The target was Protein U from Myxococcus xanthus: ATATANLNVTANVGGACSIGSGAGGGTLNFGTYDPVVVNSALGVDLFGTGSLSVQCTLLSTAVITLGQGLYPAAGSTAAVPLRRMRNAASTDYLSYFLYMDVTRLIAWGNTSGTGLPFLGLGLPVPVQVYGTVPRGQNVPSGTYNDTVVATITF

The starting binder was a nanobody: AVQLQASGGGFVQPGGSLRLSCAASGFTSRFNQMGWFRQAPGKEREFVSSIDEANGVTNYADSVKGRFTISRDNSKNTVYLQMNSLRAEDTATYYCAKFINKGPKDWDTYWGQGTQVTVSS

Modelled complex:
């Protein structure tokens, strides 16, 4: 004779994400800003692109937000960051913008409503960060830097 | 309502090529993705490829990298999957999907009916 019983086996898989540097090792380098000719008030903006590597569980949802940076201008908020890079040798600043689209129309903020919505594919996805340094900034020569924290909320 | 019409499947010998297309109609938003999934008999549906409609970034499953290429014609709202160097293990029903963002964590998902790809050994 035999006797049997059922064992219910369950597990919960929560959505999970990770975020890290993409191509370029976590750097968005704009190159040279020429306030006299190329990027003068009558010239053109300076463009740059950075990359993040993002992985979320297949079809899970998340939002990627970018902080205001180390040197936000007066009036900067999480929703509407006014980001600046700072001269390594002085207290001079170079304003810049970060966008989530290639046409640079949608600013990348630090709130759920101003961050990049993301849908997980279960594999690492390159996510591009589009940057603009506006023309017409009359600033001293030197190297300008900032650090922006990328956060994924899931 | 969003409608997805997938086409281009068929029979092909190993090493051959096929081009799938997926025409989408209806609602769109700023942050859409389109892509391809496949399901072989007795297996789970698996991710094949996707394209982000806002920034153009493409993604591929490791099993298809270097052989498959996803592309999009924005003027026709159509996504293509060029499949080269086909193998027997690529035999599956191929589904196109569109993912439409409606808010911070709010996505709608739409699936096409699928098109059969058979790679005979």
């Amino acid at each position: 004779a035999t006797a049997t019983a059922n064992l219910n086996v369950t597990a919960n898989v929560g959505g999970a994400c990770s975020i890290g540097s993409g191509a370029g090792g976590g750097t968005l380098n704009f190159g040279t800003y020429d306030p006299v000719v190329v990027n003068s008030a009558l010239g053109v903006d300076l463009f740059g692109t950075g990359s993040l590597s993002v992985q979320c569980t297949l079809l899970s949802t998340a939002v990627i937000t970018l902080g205001q940076g180390l040197y936000p201008a007066a009036g900067s908020t999480a929703a509407v960051p006014l980001r600046r890079m700072r001269n390594a040798a002085s207290t001079d600043y170079l304003s810049y913008f970060l966008y989530m689209d290639v046409t640079r129309l949608i600013a990348w903020g630090n709130t759920s409503g101003t961050g990049l919505p993301f849908l997980g594919l279960g594999l690492p996805v390159p996510v591009q960060v589009y940057g603009t340094v506006p023309r017409g900034q009359n600033v001293p020569s030197g190297t300008y830097n900032d650090t922006v924290v990328a956060t994924i909320t899931f | 309502a969003v409608q997805l019409q997938a086409s281009g499947g068929g029979f092909v010998q190993p090493g051959g090529s096929l081009r799938l297309s997926c025409a989408a109609s209806g609602f769109t938003s700023r942050f859409n993705q389109m892509g391809w999934f496949r399901q072989a008999p007795g297996k789970e549906r698996e991710f094949v490829s996707s394209i982000d409609e806002a920034n153009g970034v493409t993604n591929y499953a490791d099993s298809v990298k270097g052989r498959f290429t996803i592309s999009r014609d924005n003027s026709k709202n159509t996504v293509y999957l060029q499949m080269n160097s086909l193998r027997a293990e690529d035999t599956a029903t191929y589904y196109c999907a569109k993912f439409i963002n409606k808010g911070p964590k709010d996505w709608d998902t739409y699936w096409g009916q699928g098109t059969q790809v058979t790679v005979s050994s």

Residues are numbered sequentially along each chain, without an antibody numbering scheme. All structures and binding effects are computed predictions, and experiments might show otherwise.

The site was a largely hydrophobic surface of strands and adjoining loops. The binder's Trp107, in CDR3, lay against target Thr61, Pro117, Phe118 and Leu119, while Phe31, in CDR1, met target Met100, Ile106, Leu116 and Pro117. Framework Phe47 covered target Leu121 and Leu123, and CDR2 reached the target strand running from Val125 to Tyr130. Each variant was made from the best binder so far, called the parent.

The first variant was Gln33Ile + Asn55Met. In CDR1, Gln33 grazed target Leu121, and in CDR2, Asn55 rested on target Tyr130. The variant was predicted to engage the target about as strongly as the parent, which was retained. Ile33 brushed target Leu119, and Met55 lay against target Asp101 instead of Tyr130. Binder Phe31 and Asn59 lost some packing, so contacts seem to have been exchanged without net gain.

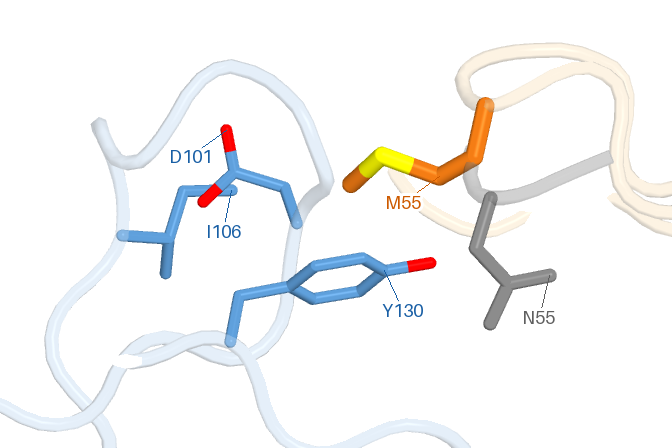
Asn55Met near target Asp101, Ile106 and Tyr130, with the old side chain gray, the new one orange and target residues blue. The close-ups each come from a single predicted structure, whose polar contacts are dashed; the discussion ignores those that don't recur across predictions.

Asn59Leu + Lys105Thr altered CDR2 and CDR3. Asn59 had touched target Leu121 and Val125, while Lys105 lay along target Thr61, Ala62 and Phe154, hydrogen bonding to the Phe154 backbone. The pair was predicted to be roughly neutral for binding and was not kept. Leu59 met target Val125 and Pro126, and binder Asn55 gained target Val102, perhaps offsetting the short Thr105, which scarcely reached the surface.

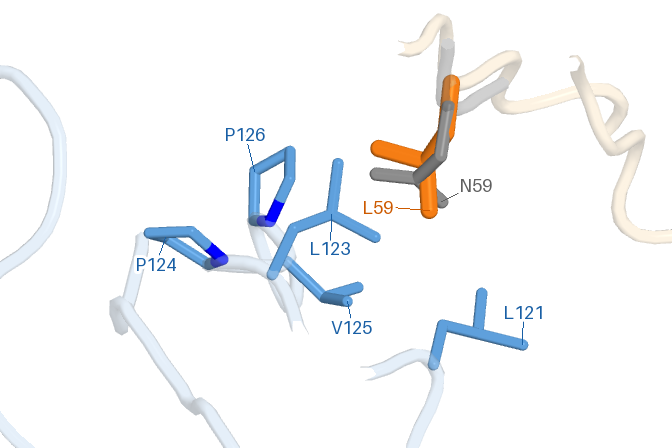
Asn59Leu beside target Leu121, Val125 and Pro126.

In Gln33Phe + Gly103Ile + Lys105Ser, the same lysine was replaced along with Gln33 and CDR3 Gly103, which lightly touched target Leu121 and Pro117, respectively. This variant was expected to bind far more weakly than the parent and was discarded. It could not be placed reliably on the target, leaving no contacts to interpret. Crowding or lost glycine flexibility may have contributed.

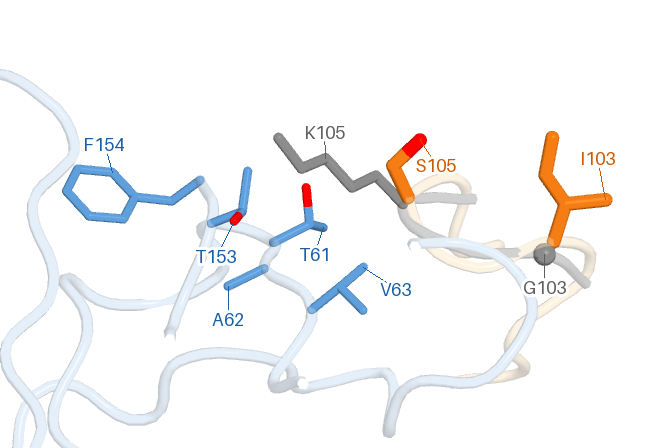
Lys105Ser and Gly103Ile near target Thr61, Ala62 and Phe154.

Asn55Leu + Trp107Ile replaced the asparagine on target Tyr130 and the tryptophan spanning target Thr61 and Pro117 to Leu119. In the model, these mutations strongly disfavored binding, and the parent stood. No dependable binding geometry emerged. Isoleucine cannot cover the area of an indole ring, making the loss of Trp107 the likelier cause, although it was not tested alone.

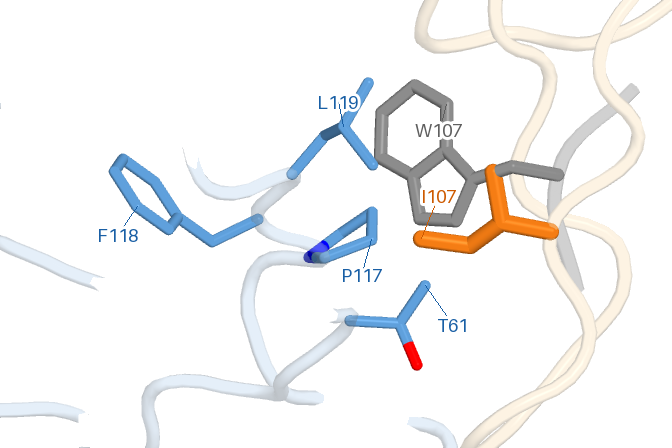
Trp107Ile with target Thr61, Pro117, Phe118 and Leu119.

Next came Arg30Trp + Asn59Ile. Arg30, in CDR1, had leaned on target Ile106, and Asn59 on target Leu121 and Val125. The modelled variant held the target about as strongly as the parent and was set aside. Trp30 touched target Asp101, Leu105 and Ile106, and Ile59 added target Leu123 and Pro126, but binder Phe31 lost target Ile106. Broader hydrophobic contact did not by itself improve the prediction.

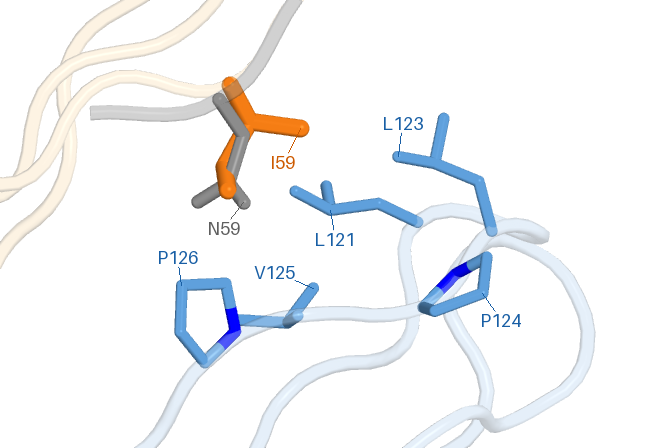
Asn59Ile among target Leu121, Leu123, Val125 and Pro126.

Gln33Ile + Val57Thr + Lys105Asn + Thr109Val involved all three CDRs. Gln33 and Lys105 had their starting contacts, Val57 sat on target Pro126, and Thr109 had no steady partner. The combination was predicted to be detrimental to binding and was dropped. Ile33 pressed against target Leu119, Thr57 kept target Pro126, and Val109 stayed clear. Asn105 hydrogen bonded to target Thr61 and the Ala62 backbone but lost Phe154, while binder Asn59 lost target Val125. The new bonds may not have repaid those losses.

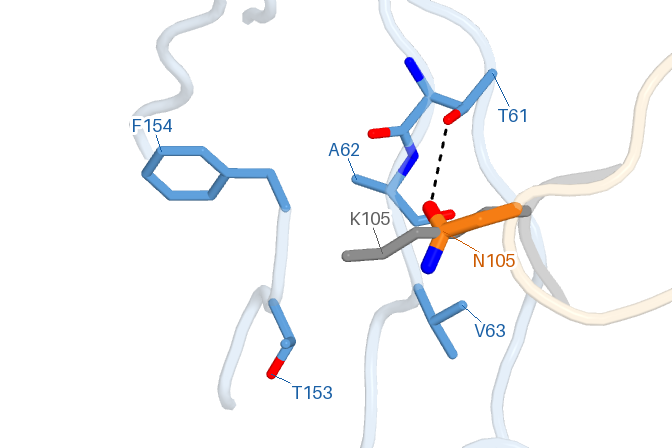
Lys105Asn beside target Thr61, Ala62 and Phe154.

Ser50Leu + Pro104Leu changed a CDR2 serine that skimmed target Leu121 and a CDR3 proline resting on target Ser112. Much weaker binding was expected than for the parent, which remained in place. The leucines packed against those same partners, and the contacts did not explain the decline. One or both positions may have had too little room for leucine.

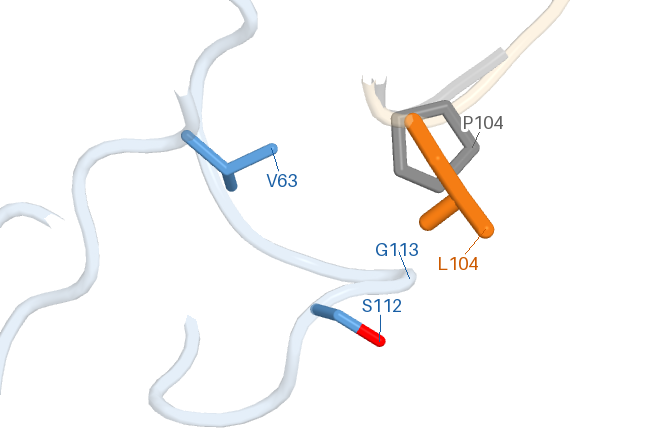
Pro104Leu near target Val63, Ser112 and Gly113.

Asn32Ser + Phe99Met paired a CDR1 position lacking steady contact with a CDR3 ring lying on target Leu59 and Leu119. The mutations favored predicted binding, and this variant became the parent. Met99 kept only target Leu119, Ser32 remained unengaged, and binder Phe31 lost target Ile106. The gain was therefore not evident from the contacts, though flexible methionine may have let the loop settle more comfortably.

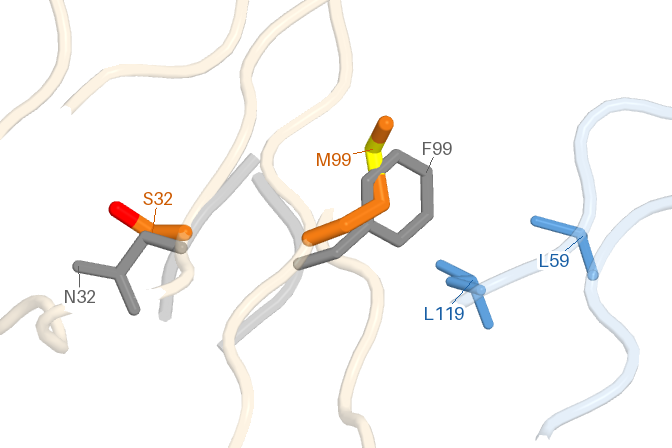
Phe99Met and Asn32Ser with target Leu59 and Leu119.

Ala54Asn + Val57Met lay within CDR2. In the new parent, Ala54 only grazed target Val102, and Val57 only grazed target Pro126 and Gln128. The variant was computed to engage the target more strongly than the parent and was carried forward. Asn54 hydrogen bonded to the backbone of target Met100, Met57 packed against target Pro126 and Gln128, and binder Arg30 formed a salt bridge with target Asp101. The longer side chains probably closed gaps at this edge of the site.

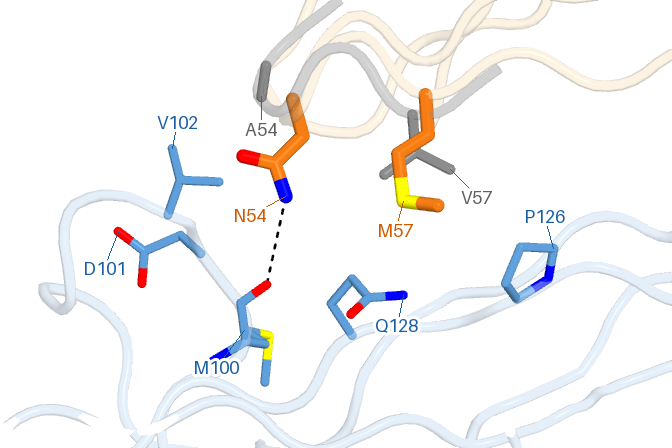
Val57Met and Ala54Asn near target Met100, Val102, Pro126 and Gln128.

Asn54Ala + Asn55Gln + Pro104Gly + Lys105Leu followed. Asn54 and Asn55 had hydrogen bonded to the target's Met100 backbone and Tyr130, respectively. Pro104 touched target Ser112, and Lys105 lay across target Thr61 to Val63 and Phe154. The set was predicted to benefit binding and gave the next parent.

Gln55 formed hydrogen bonds to the target backbone at Met100 and Gln128 and lay against Gln128 and Tyr130, while the Ala54 backbone bonded to that of target Val102. Glutamine's extra methylene plausibly let its amide bridge loop and strand. Leu105 covered target Thr61 to Val63 without bringing a charge to that patch, and Gly104 made only glancing contacts. The gain could not be assigned to any one mutation.

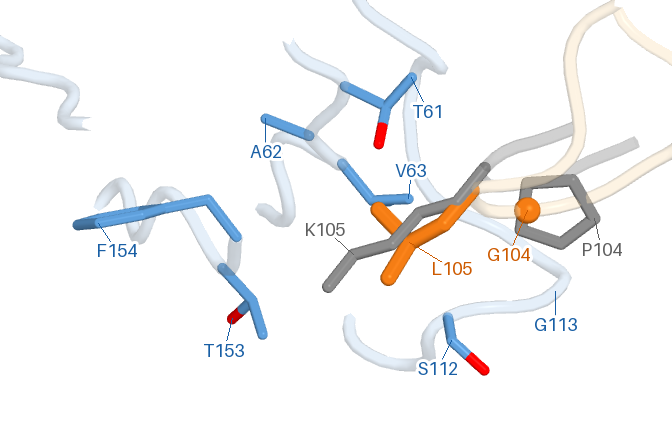
Lys105Leu and Pro104Gly beside target Thr61, Ala62, Val63 and Ser112.

Arg30Asn + Gln55Ile replaced the arginine on target Ile106 and the glutamine linking target Met100 and Gln128. The variant was expected to bind far more weakly than the parent and was rejected. Asn30 had no lasting contact, Ile55 touched target Asp101, and binder Ala54 lost its bond to target Val102. An isoleucine side chain cannot hydrogen bond, so disruption of the polar network was a likely cause, possibly compounded by the loss of Arg30.

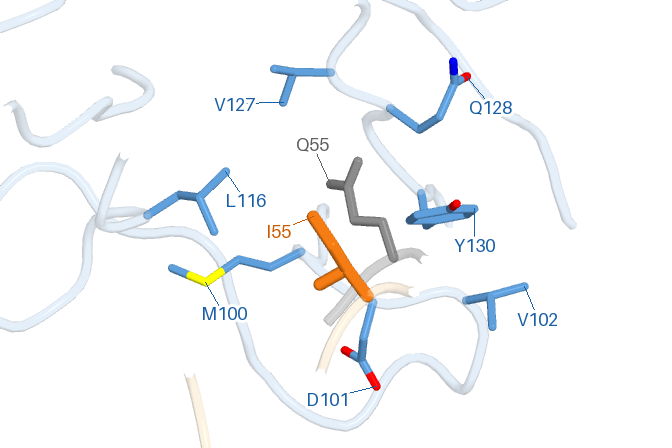
Gln55Ile among target Met100, Asp101, Val102, Gln128 and Tyr130.

In Ser32Asn + Gly56Asp + Met57Thr, only the methionine had steady partners beforehand, target Pro126 and Gln128. Together the mutations favored binding in the model, and the variant became the parent. Asp56 rested on target Val102, Thr57 just brushed the methionine's former partners, and Asn32 made no steady contact. Binder Gln55 shifted its packing from target Tyr130 to Val127. A better seating of CDR2 may have outweighed the reduced contact at position 57.

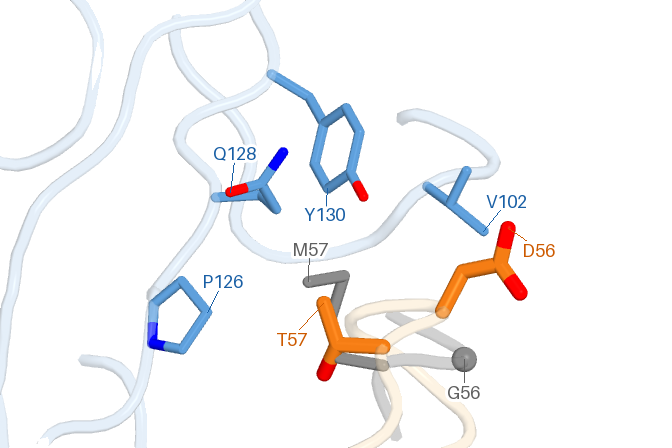
Met57Thr and Gly56Asp near target Val102, Pro126 and Gln128.

Gln33Ile + Lys102Arg + Thr109Ile changed a glutamine that skimmed target Leu119 and Leu121, plus two CDR3 residues without stable contacts. The variant was predicted to engage the target about as well as the parent and was not adopted. Ile33 grazed target Leu119, and Arg102 found no partner. Ile109 reached target Leu59, but this peripheral contact apparently added little.

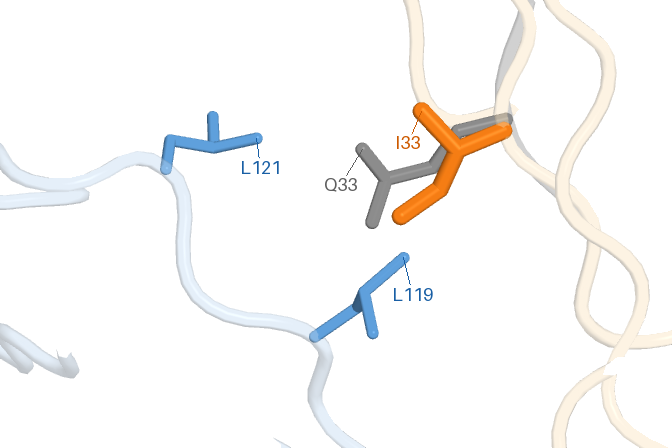
Gln33Ile beside target Leu119 and Leu121.

Gln33Ile + Ala54Leu + Gly104Asn + Leu105Asn altered the lightly engaged Gln33 and Gly104, the alanine bonded to target Val102, and the leucine on target Thr61 to Val63. The computed effect on binding was about neutral, so the parent stayed. Leu54 kept the backbone bond and added target Asp101 and Ile106, while Asn104 met target Ser112. Asn105 gave up target Val63 but bonded to the Ala62 backbone, suggesting that a polar residue could serve here in this combination.

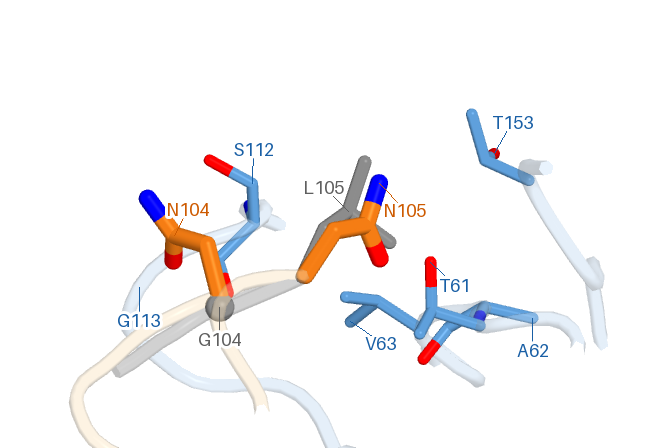
Leu105Asn and Gly104Asn with target Thr61, Ala62, Val63 and Ser112.

Gln33Ile + Glu53Asp replaced the glutamine near target Leu119 and Leu121 and a CDR2 glutamate with no steady partner. Weaker binding than the parent's was expected, and the pair was dropped. Ile33 packed against target Leu119, and Asp53 remained unengaged. However, binder Gln55 lost its contact with target Val127 and a backbone hydrogen bond to Tyr130, despite regaining packing on that tyrosine, and binder Asp56 left target Val102. Shortening residue 53 may have shifted CDR2 indirectly.

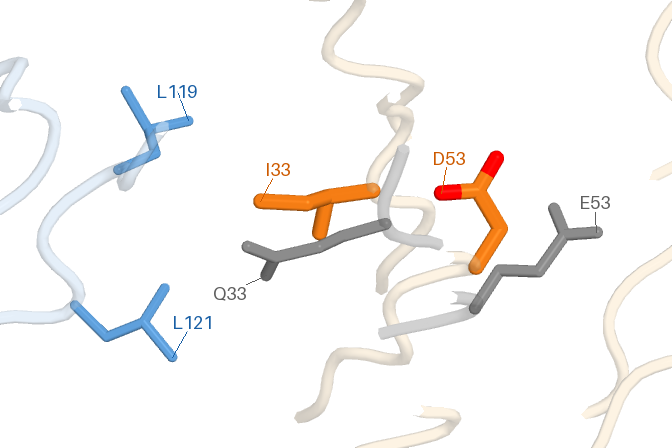
Gln33Ile and Glu53Asp with target Leu119 and Leu121.

Ala54Phe + Gly104Met enlarged the alanine bonded to target Val102 and the glycine skimming target Val63, Ser112 and Pro117. These mutations disfavored predicted binding and were not kept. Phe54 preserved the backbone bond and spread over target Met100, Asp101, Ile106 and Leu116, while Met104 touched target Ser112. Binder Phe31 lost target Ile106, so the two phenylalanines may have competed for one patch, though Met104 could also have contributed.

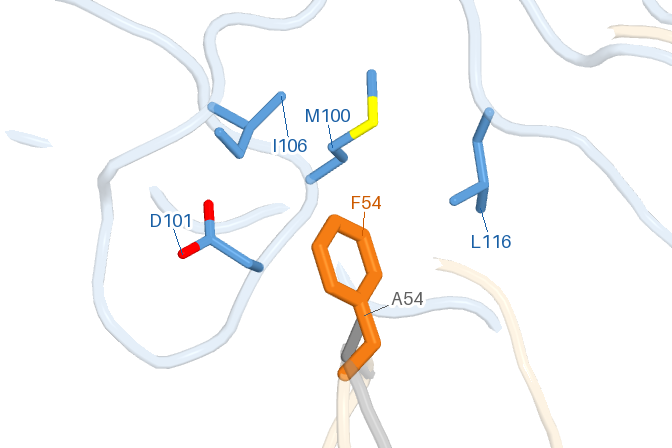
Ala54Phe among target Met100, Asp101, Ile106 and Leu116.

The best design overall was the parent produced by Ser32Asn + Gly56Asp + Met57Thr. With positions 32 and 54 restored, it differed from the start by Asn55Gln + Gly56Asp + Val57Thr + Phe99Met + Pro104Gly + Lys105Leu. It was predicted to bind far better than the starting nanobody, with a confidently modelled interface.

Its sequence was: AVQLQASGGGFVQPGGSLRLSCAASGFTSRFNQMGWFRQAPGKEREFVSSIDEAQDTTNYADSVKGRFTISRDNSKNTVYLQMNSLRAEDTATYYCAKMINKGGLDWDTYWGQGTQVTVSS

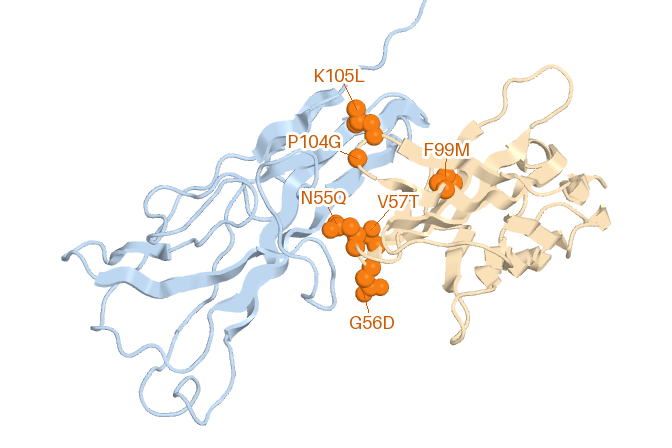
The final complex, with the target pale blue, the binder pale orange and side chains that differ from the start as orange spheres.

Against this target, the predictions favored a hydrophobic core bordered by hydrogen bonds to the target backbone. The binder's aromatic Phe31, Phe47 and Trp107 carried that core, supported by Met99 on target Leu119, Leu105 on target Thr61 to Val63, and Arg30 on target Ile106. In CDR2, the preferred arrangement had a long polar glutamine at 55, bridging target Met100 and Gln128, flanked by Ala54 and Asp56 against target Val102. Small residues sufficed at binder positions 54 and 104, and greater hydrophobicity at 33, 59 or 109 brought no evident advantage. The changes to avoid, each seen only in combination, were loss of Trp107, a branched aliphatic residue at 55, a ring at 33 or 54, a shorter acid at 53, and bulky hydrophobic side chains at 50, 103 or 104.